Researcher: The target is SH3 and multiple ankyrin repeat domains protein 3, from Murinae.

Target sequence: GPGSEFDTRHETREDRTKRLFRHYTVGSYDSLTSHSDYVIDDKVAILQKRDHEGFGFVLRGAKAETPIEEFTPTPAFPALQYLESVDVEGVAWRAGLRTGDFLIEVNGVNVVKVGHKQVVGLIRQGGNRLVMKVVSVTR

Starting minibinder: QLKEEFKKALKEESKKNGISESEKEIFEKFIEILFEDEDFDEKTAKFFLKLIENNLLDSVRIQ

A model of the two together, with the target as the first chain:
């Protein structure tokens, strides 16, 4: 029928992402093998803070002086900016963010190939509210 | 070879500028992902090494 091989050639973005992540994550055990068995997960975090507190994370990543056009996202290094640390029980932690998460979107804006200062600006534009899409890699 | 250059860059960065314990853990994770898989990603490893060696990484606490 109409859903045959041509439909598999036009796989959705979600399907392609799952195939790539499955390649890197299959077969995780305590005594790990010659393959790195990582779980790679997309997360959307909604952060709401009070005026007198912080979001509870440190952002680290590539400066705008970096030759960003040479950067190609991969599952191992999916974006230029990542969470250097996340305060346990802080706003970001409670929203599900963890150390090592890479930033994909900030307040609806794709930041995969965006320099550090510009991303900080996007975060600060939202005041006490921040919505981020991140990629989390665990072993 | 790239793995050893990456480790050397981490040691030099730690001596010059200091790095946090959490960032050391992140770099060790990157080493495992980039170099311990059967599909070694040389281009990505070289890019990240360039960031470290040329002080092209910034950090800021988000208030």
């Amino acid at each position: 029928g109409p859903g045959s091989e041509f439909d598999t050639r036009h796989e959705t973005r979600e399907d392609r992402t799952k195939r790539l992540f499955r390649h890197y994550t299959v077969g995780s055990y305590d005594s790990l093998t010659s393959h790195s068995d990582y779980v790679i997960d997309d997360k959307v975090a909604i952060l709401q803070k009070r005026d007198h507190e912080g979001f509870g994370f440190v952002l680290r990543g590539a400066k705008a002086e970096t030759p960003i056009e040479e950067f190609t996202p991969t599952p191992a290094f999916p974006a230029l900016q990542y969470l250097e640390s996340v305060d346990v029980e802080g706003v970001a932690w409670r929203a599900g963010l963890r150390t090592g998460d890479f930033l994909i979107e900030v307040n609806g804006v794709n930041v995969v190939k965006v320099g550090h200062k510009q991303v900080v600006g996007l975060i600060r534009q939202g005041g006490n509210r921040l919505v981020m899409k991140v990629v989390s890699v665990t072993r | 070879q790239l793995k050893e250059e990456f480790k050397k860059a981490l040691k030099e960065e730690s001596k010059k500028n200091g790095i946090s314990e959490s960032e050391k853990e992140i770099f060790e994770k990157f080493i495992e992902i980039l170099f311990e898989d059967e599909d070694f990603d040389e281009k990505t490893a070289k890019f990240f090494l360039k960031l470290i060696e040329n002080n092209l990484l910034d950090s800021v606490r988000i208030q």

Modeller: All structures and binding changes here are computational predictions, not measurements.

Researcher: Assume the binder takes L to E at position 34, D to N at 41 and Q to F at 63. L34 packs against target A76; the others only graze the target. Is binding predicted to drop?

Modeller: No, it's predicted to rise, so this becomes the working design. E34 hydrogen-bonds to target T74, while N41 and F63 remain peripheral. The new bond may help, but no mutation is isolated.

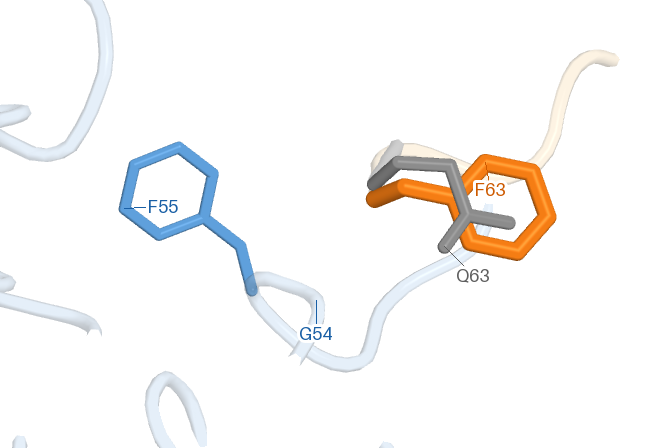
Q to F at position 63 near target G54 and F55, with the old side chain gray, the new one orange and target residues blue. Here and below, any dashes link polar atoms that lie close in one sampled model; the description keeps to bonds found in a majority of the models.

Researcher: Determine whether binding rises after S to K at position 20, S to R at 22 and E to Q at 36. Both serines hydrogen-bond to target E84, and E36 to target H35 and S36.

Modeller: No, predicted binding falls. K20 forms a salt bridge with E84, but R22 and Q36 give up their hydrogen bonds, which may outweigh it.

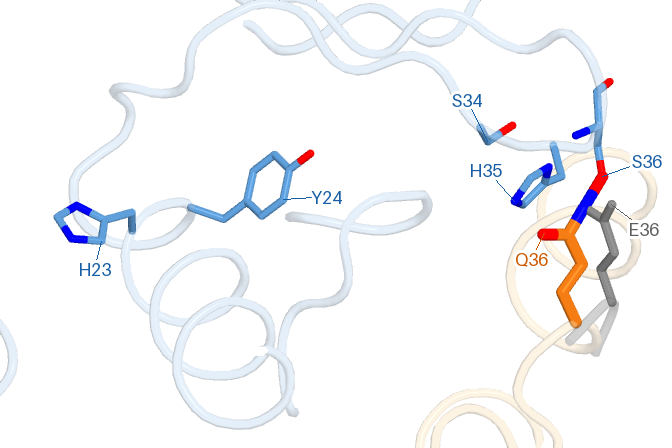
E to Q at position 36, near target H35 and S36.

Researcher: Do E to P at position 38 and D to E at 58 improve affinity? E38 has no stable contact; D58 pairs backbones with target G61 and rests against K63 and H116.

Modeller: Yes, predicted affinity improves, and both carry forward. E58 keeps the same partners and P38 gains none, so the contacts don't explain it.

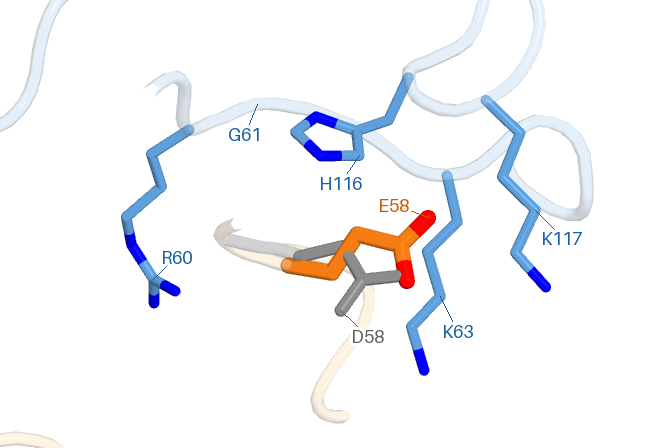
D to E at position 58, beside target G61, K63 and H116.

Researcher: Hypothetically, would E to S at position 23 and D to I at 37 make binding worse or better? E23, in the second helix, salt-bridges target R60 and hydrogen-bonds to Y82; D37 has no regular partner.

Modeller: Worse, in the prediction. I37 finds target Y24, but short, neutral S23 loses both polar links, the likely cost.

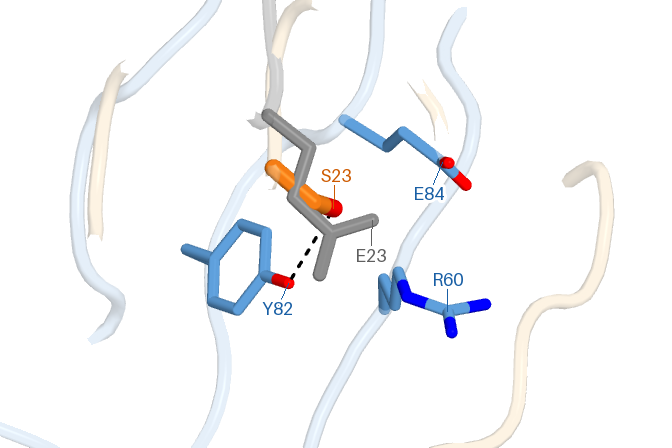
E to S at position 23, facing target R60, Y82 and E84.

Researcher: Take E to D at position 13, F to M at 27 and F to L at 30. Both rings lie against target F77; E13 is outside the interface. What happens to binding?

Modeller: It's predicted to decrease. M27 shifts to target Y82, and L30 touches A76, F77, F102 and V137, while binder S20 and S22 release E84. Extra neighbors may not replace aromatic packing.

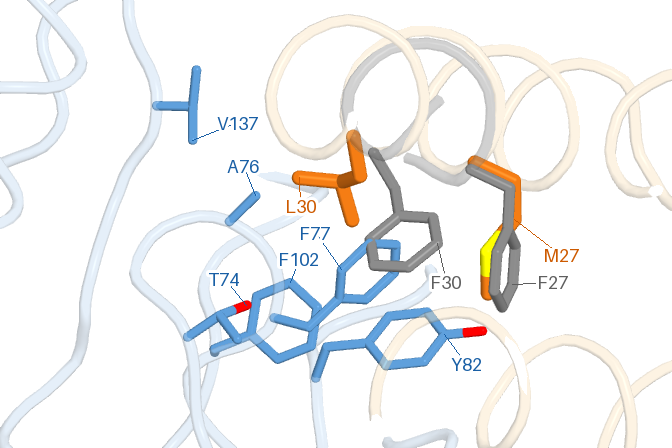
F to L at position 30 and F to M at 27, around target A76, F77 and Y82.

Researcher: Assume I to Q at position 26, D to H at 37 and V to W at 60. I26 meets target Y82, G100 and F102, D37 nothing consistently, and V60, on the binder's strand, H116 and V120. Does predicted binding drop?

Modeller: Yes, sharply. Q26 adds a hydrogen bond to target G100's backbone, and W60 loses H116. A polar group on a hydrophobic patch or excess bulk on the strand could be responsible.

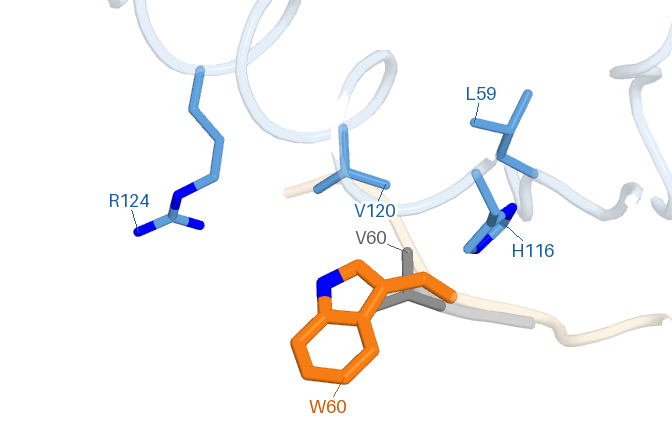
V to W at position 60, near target L59, H116 and V120.

Researcher: Determine whether binding rises with S to E at position 22 and E to G at 58. S22 bonds to target E84's backbone; E58 leans on K63 and H116.

Modeller: No, it falls in the model. E22 loses that bond, as arginine did. G58 keeps its backbone pairing but loses side-chain packing, and glycine may loosen the strand.

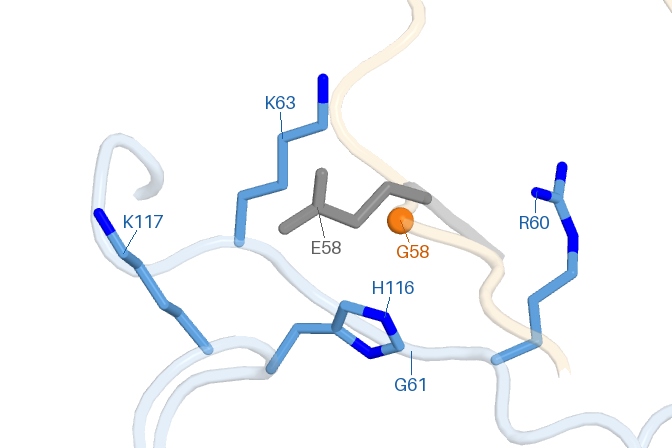
E to G at position 58, beside target G61, K63 and H116.

Researcher: Does affinity improve with K to E at position 29 and F to L at 48? K29 touches target Y38 and bonds to V137's backbone; F48 contacts target F71 and F77.

Modeller: No, computed affinity drops. E29 cannot donate that hydrogen bond, and L48 reaches only F77. Either loss could matter.

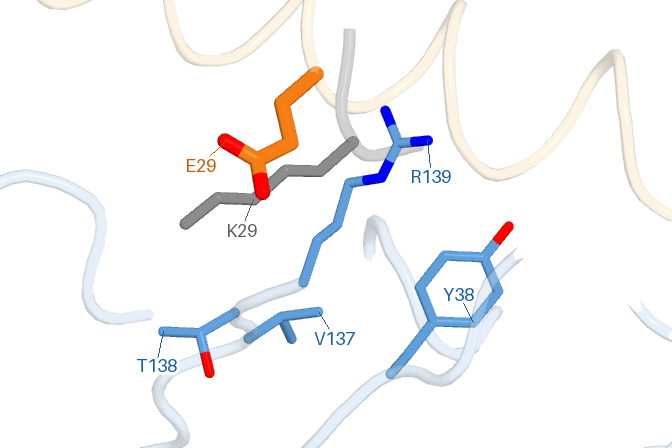
K to E at position 29, near target Y38, V137 and R139.

Researcher: Would S to A at position 20, F to Q at 47 and L to F at 51 be worse or better? S20 bonds to target E84. In the third helix, F47 covers target T66, E70, F71 and L80, and L51 meets A62 and T66.

Modeller: Much worse, by prediction. A20 loses its bond, and Q47 retains only E70, bonding to its backbone. F51 takes over F71 and L80, apparently without compensating.

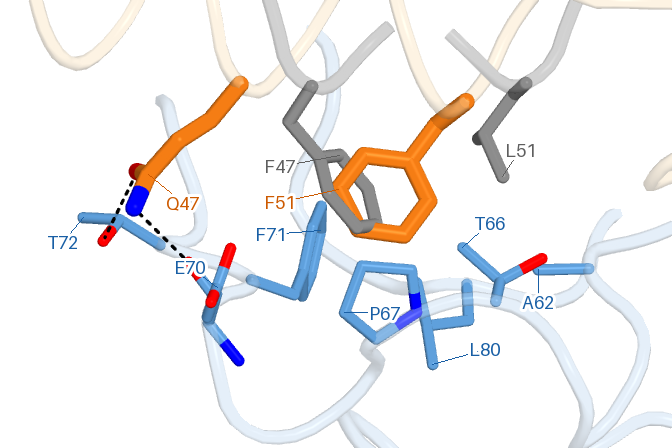
F to Q at position 47 and L to F at 51, among target A62, E70, F71 and L80.

Researcher: Consider E to F at position 23, E to Q at 32 and K to L at 50. The old residues bond to target R60 and Y82, Y38, and E70, respectively. What happens?

Modeller: Predicted binding decreases steeply. All those polar links disappear, including the salt bridges to R60 and E70, which suggests charge pairing matters here.

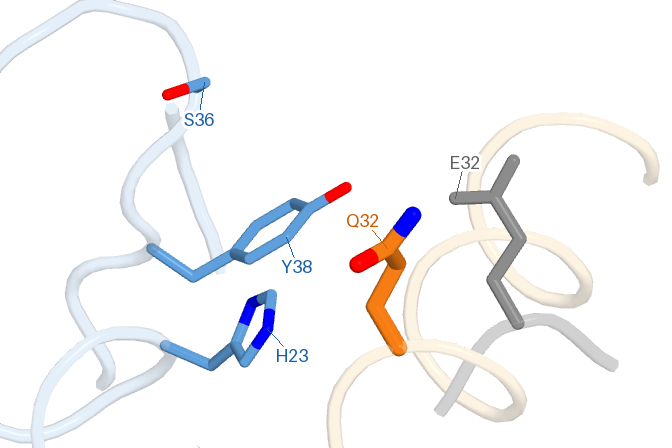
E to Q at position 32, near target Y38.

Researcher: Assume E to D at position 23, D to E at 37 and F to K at 48. E23 holds target R60 and Y82, D37 is unpartnered, and F48 spans target F71 and F77. Is a drop predicted?

Modeller: Yes. D23 keeps both bonds and E37 stays free. K48 loses F71, as leucine did, so the missing ring is a plausible cause.

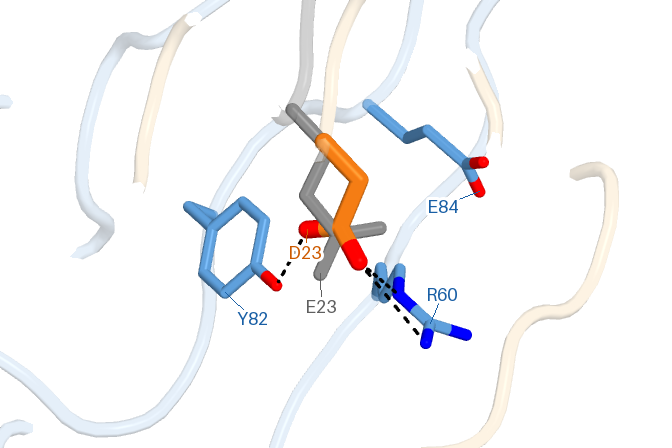
E to D at position 23, facing target R60, Y82 and E84.

Researcher: Determine whether binding rises after E to Q at position 13 and F to Q at 63. E13 lacks a partner; F63 just brushes target G54, F55 and their neighbors.

Modeller: No, the prediction stays about flat, and the working design stands. Neither residue's contacts change, suggesting that F63 contributed little to the first step.

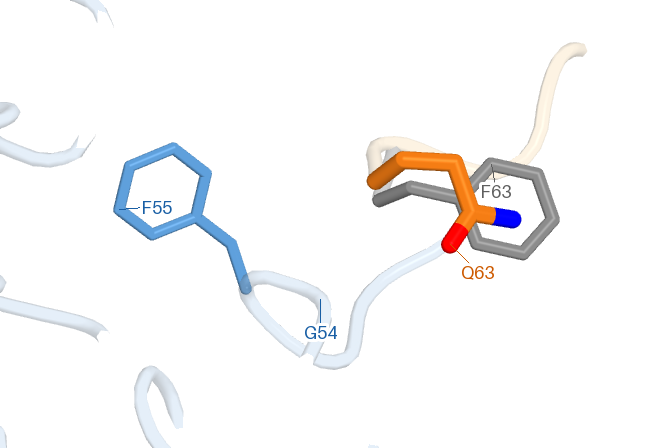
F to Q at position 63, near target G54 and F55.

Researcher: Do D to E at position 39 and T to Q at 44 improve affinity? D39 now has no lasting contact, and T44 skims target T72 and T74.

Modeller: Yes, modelled affinity improves, and both join the working design. Their own contacts are unchanged, leaving the gain unexplained.

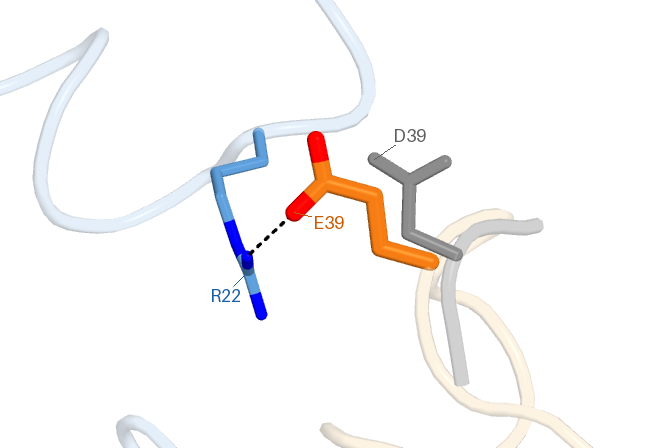
D to E at position 39, with target R22.

Researcher: Would E to I at position 39 and L to F at 57 make binding worse or better? E39 is unpaired; L57 lies along target R60 and G61.

Modeller: Far worse, the model predicts. I39 stays unpaired, while F57 also reaches target A62 and Y82. Binder E23 stops packing against Y82, so the ring may be crowding it.

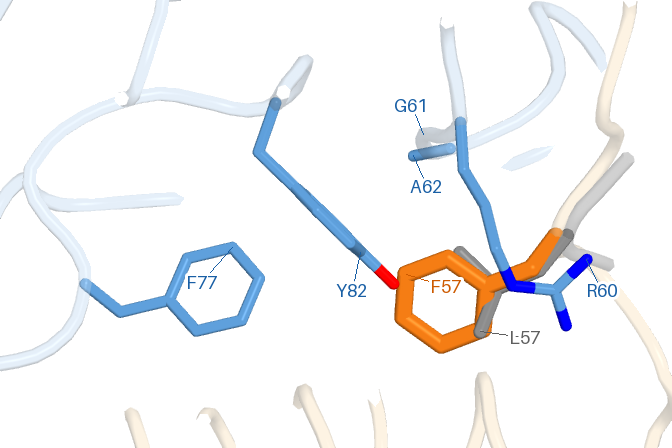
L to F at position 57, beside target R60, G61, A62 and Y82.

Researcher: Take E to D at position 32 and I to F at 62. E32 bonds to target Y38 and R139; I62 sits among target F55, F57 and V120. What happens to binding?

Modeller: It's expected to stay about the same, so neither is kept. D32 preserves both bonds, and F62 adds target L59 and I123. This hydrophobic pocket seems to accept either side chain.

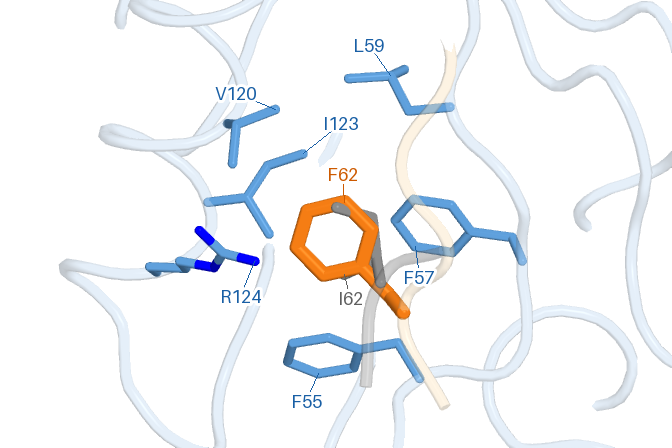
I to F at position 62, among target F55, F57, L59, V120 and I123.

Researcher: Assume P to A at position 38 and L to A at 56. P38 has no settled contact; L56 pairs backbones with target K63 and touches T66. Does predicted binding drop?

Modeller: Yes, greatly, although A56 keeps both partners and A38 gains none. The contacts don't explain it; these loop residues might support the binder's shape.

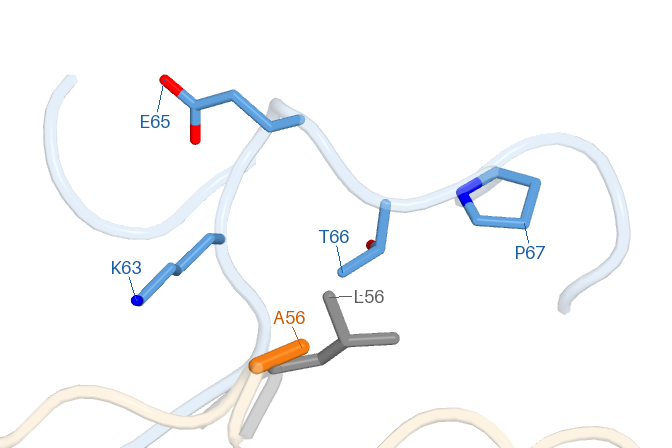
L to A at position 56, near target K63 and T66.

Researcher: Determine whether binding rises after I to F at position 19, F to W at 27 and F to Y at 63. I19 is off the interface, F27 rests on target F77, and F63 is marginal.

Modeller: Yes, predicted binding rises, and all three carry forward. F19 grazes target R60, W27 stays on F77, and Y63 remains marginal. The larger ring at 27 may cover F77 better, though its effect isn't isolated.

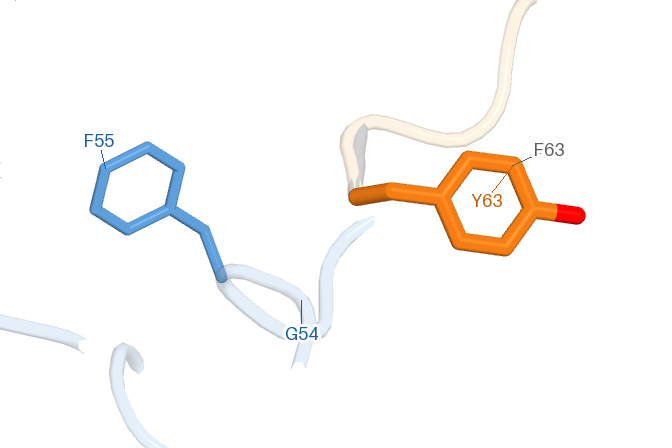
F to Y at position 63, near target G54 and F55.

Researcher: Does affinity improve with F to Q at position 30, D to S at 37 and I to F at 62? F30 packs against target A76 and F77, D37 is free, and I62 occupies the pocket at target F55 and F57.

Modeller: No, predicted affinity drops heavily. Q30 bonds to A76's backbone, F62 loses F55 and L59, and binder K29 and E32 lose their polar links. Since F62 was tolerated earlier, polar Q30 against target F77 and F102 is the likelier cause.

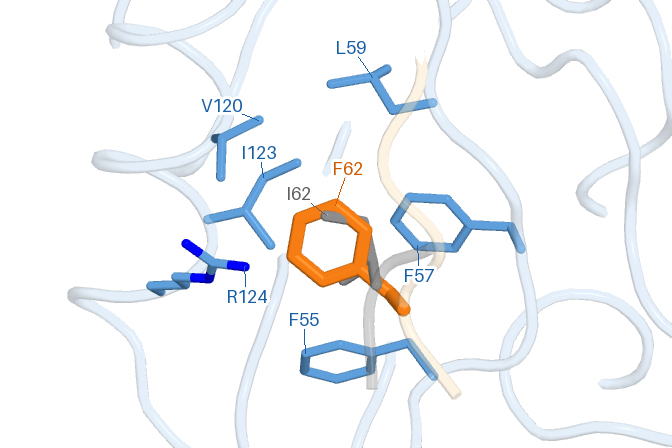
I to F at position 62, among target F55, F57, V120 and I123.

Researcher: Which design is best overall?

Modeller: The working design, from the step introducing F19, W27 and Y63. It has a confidently modelled interface and is predicted to bind far better than the start.

Final sequence: QLKEEFKKALKEESKKNGFSESEKEIWEKFIEIEFEDPEFNEKQAKFFLKLIENNLLESVRIY

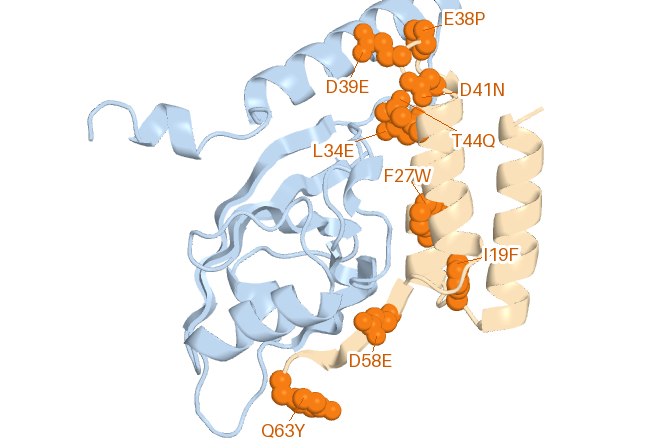
The final complex, with the target pale blue, the binder pale orange and side chains that differ from the start as orange spheres.

Researcher: What does this target want from a binder?

Modeller: The predictions favor a strand at binder positions 57 to 62 paired with the target's backbone, with leucine at 57, glutamate at 58, compact valine at 60 and isoleucine or phenylalanine at 62. They favor aromatic rings at 27, 30, 47 and 48 against the target's F71 and F77 surface, plus isoleucine at 26.

The preferred polar links join binder S20 and S22 to target E84, E23 to R60 and Y82, K29 to V137's backbone, an acid at 32 to Y38 and R139, E34 to T74, and K50 to E70. Position 63 appears tolerant.

They disfavor polar replacements on hydrophobic patches, broken charge pairs, bulky rings at 57 or 60, and trimming P38 and L56 together to alanine. Because the mutations came in groups, each single-position preference remains an inference.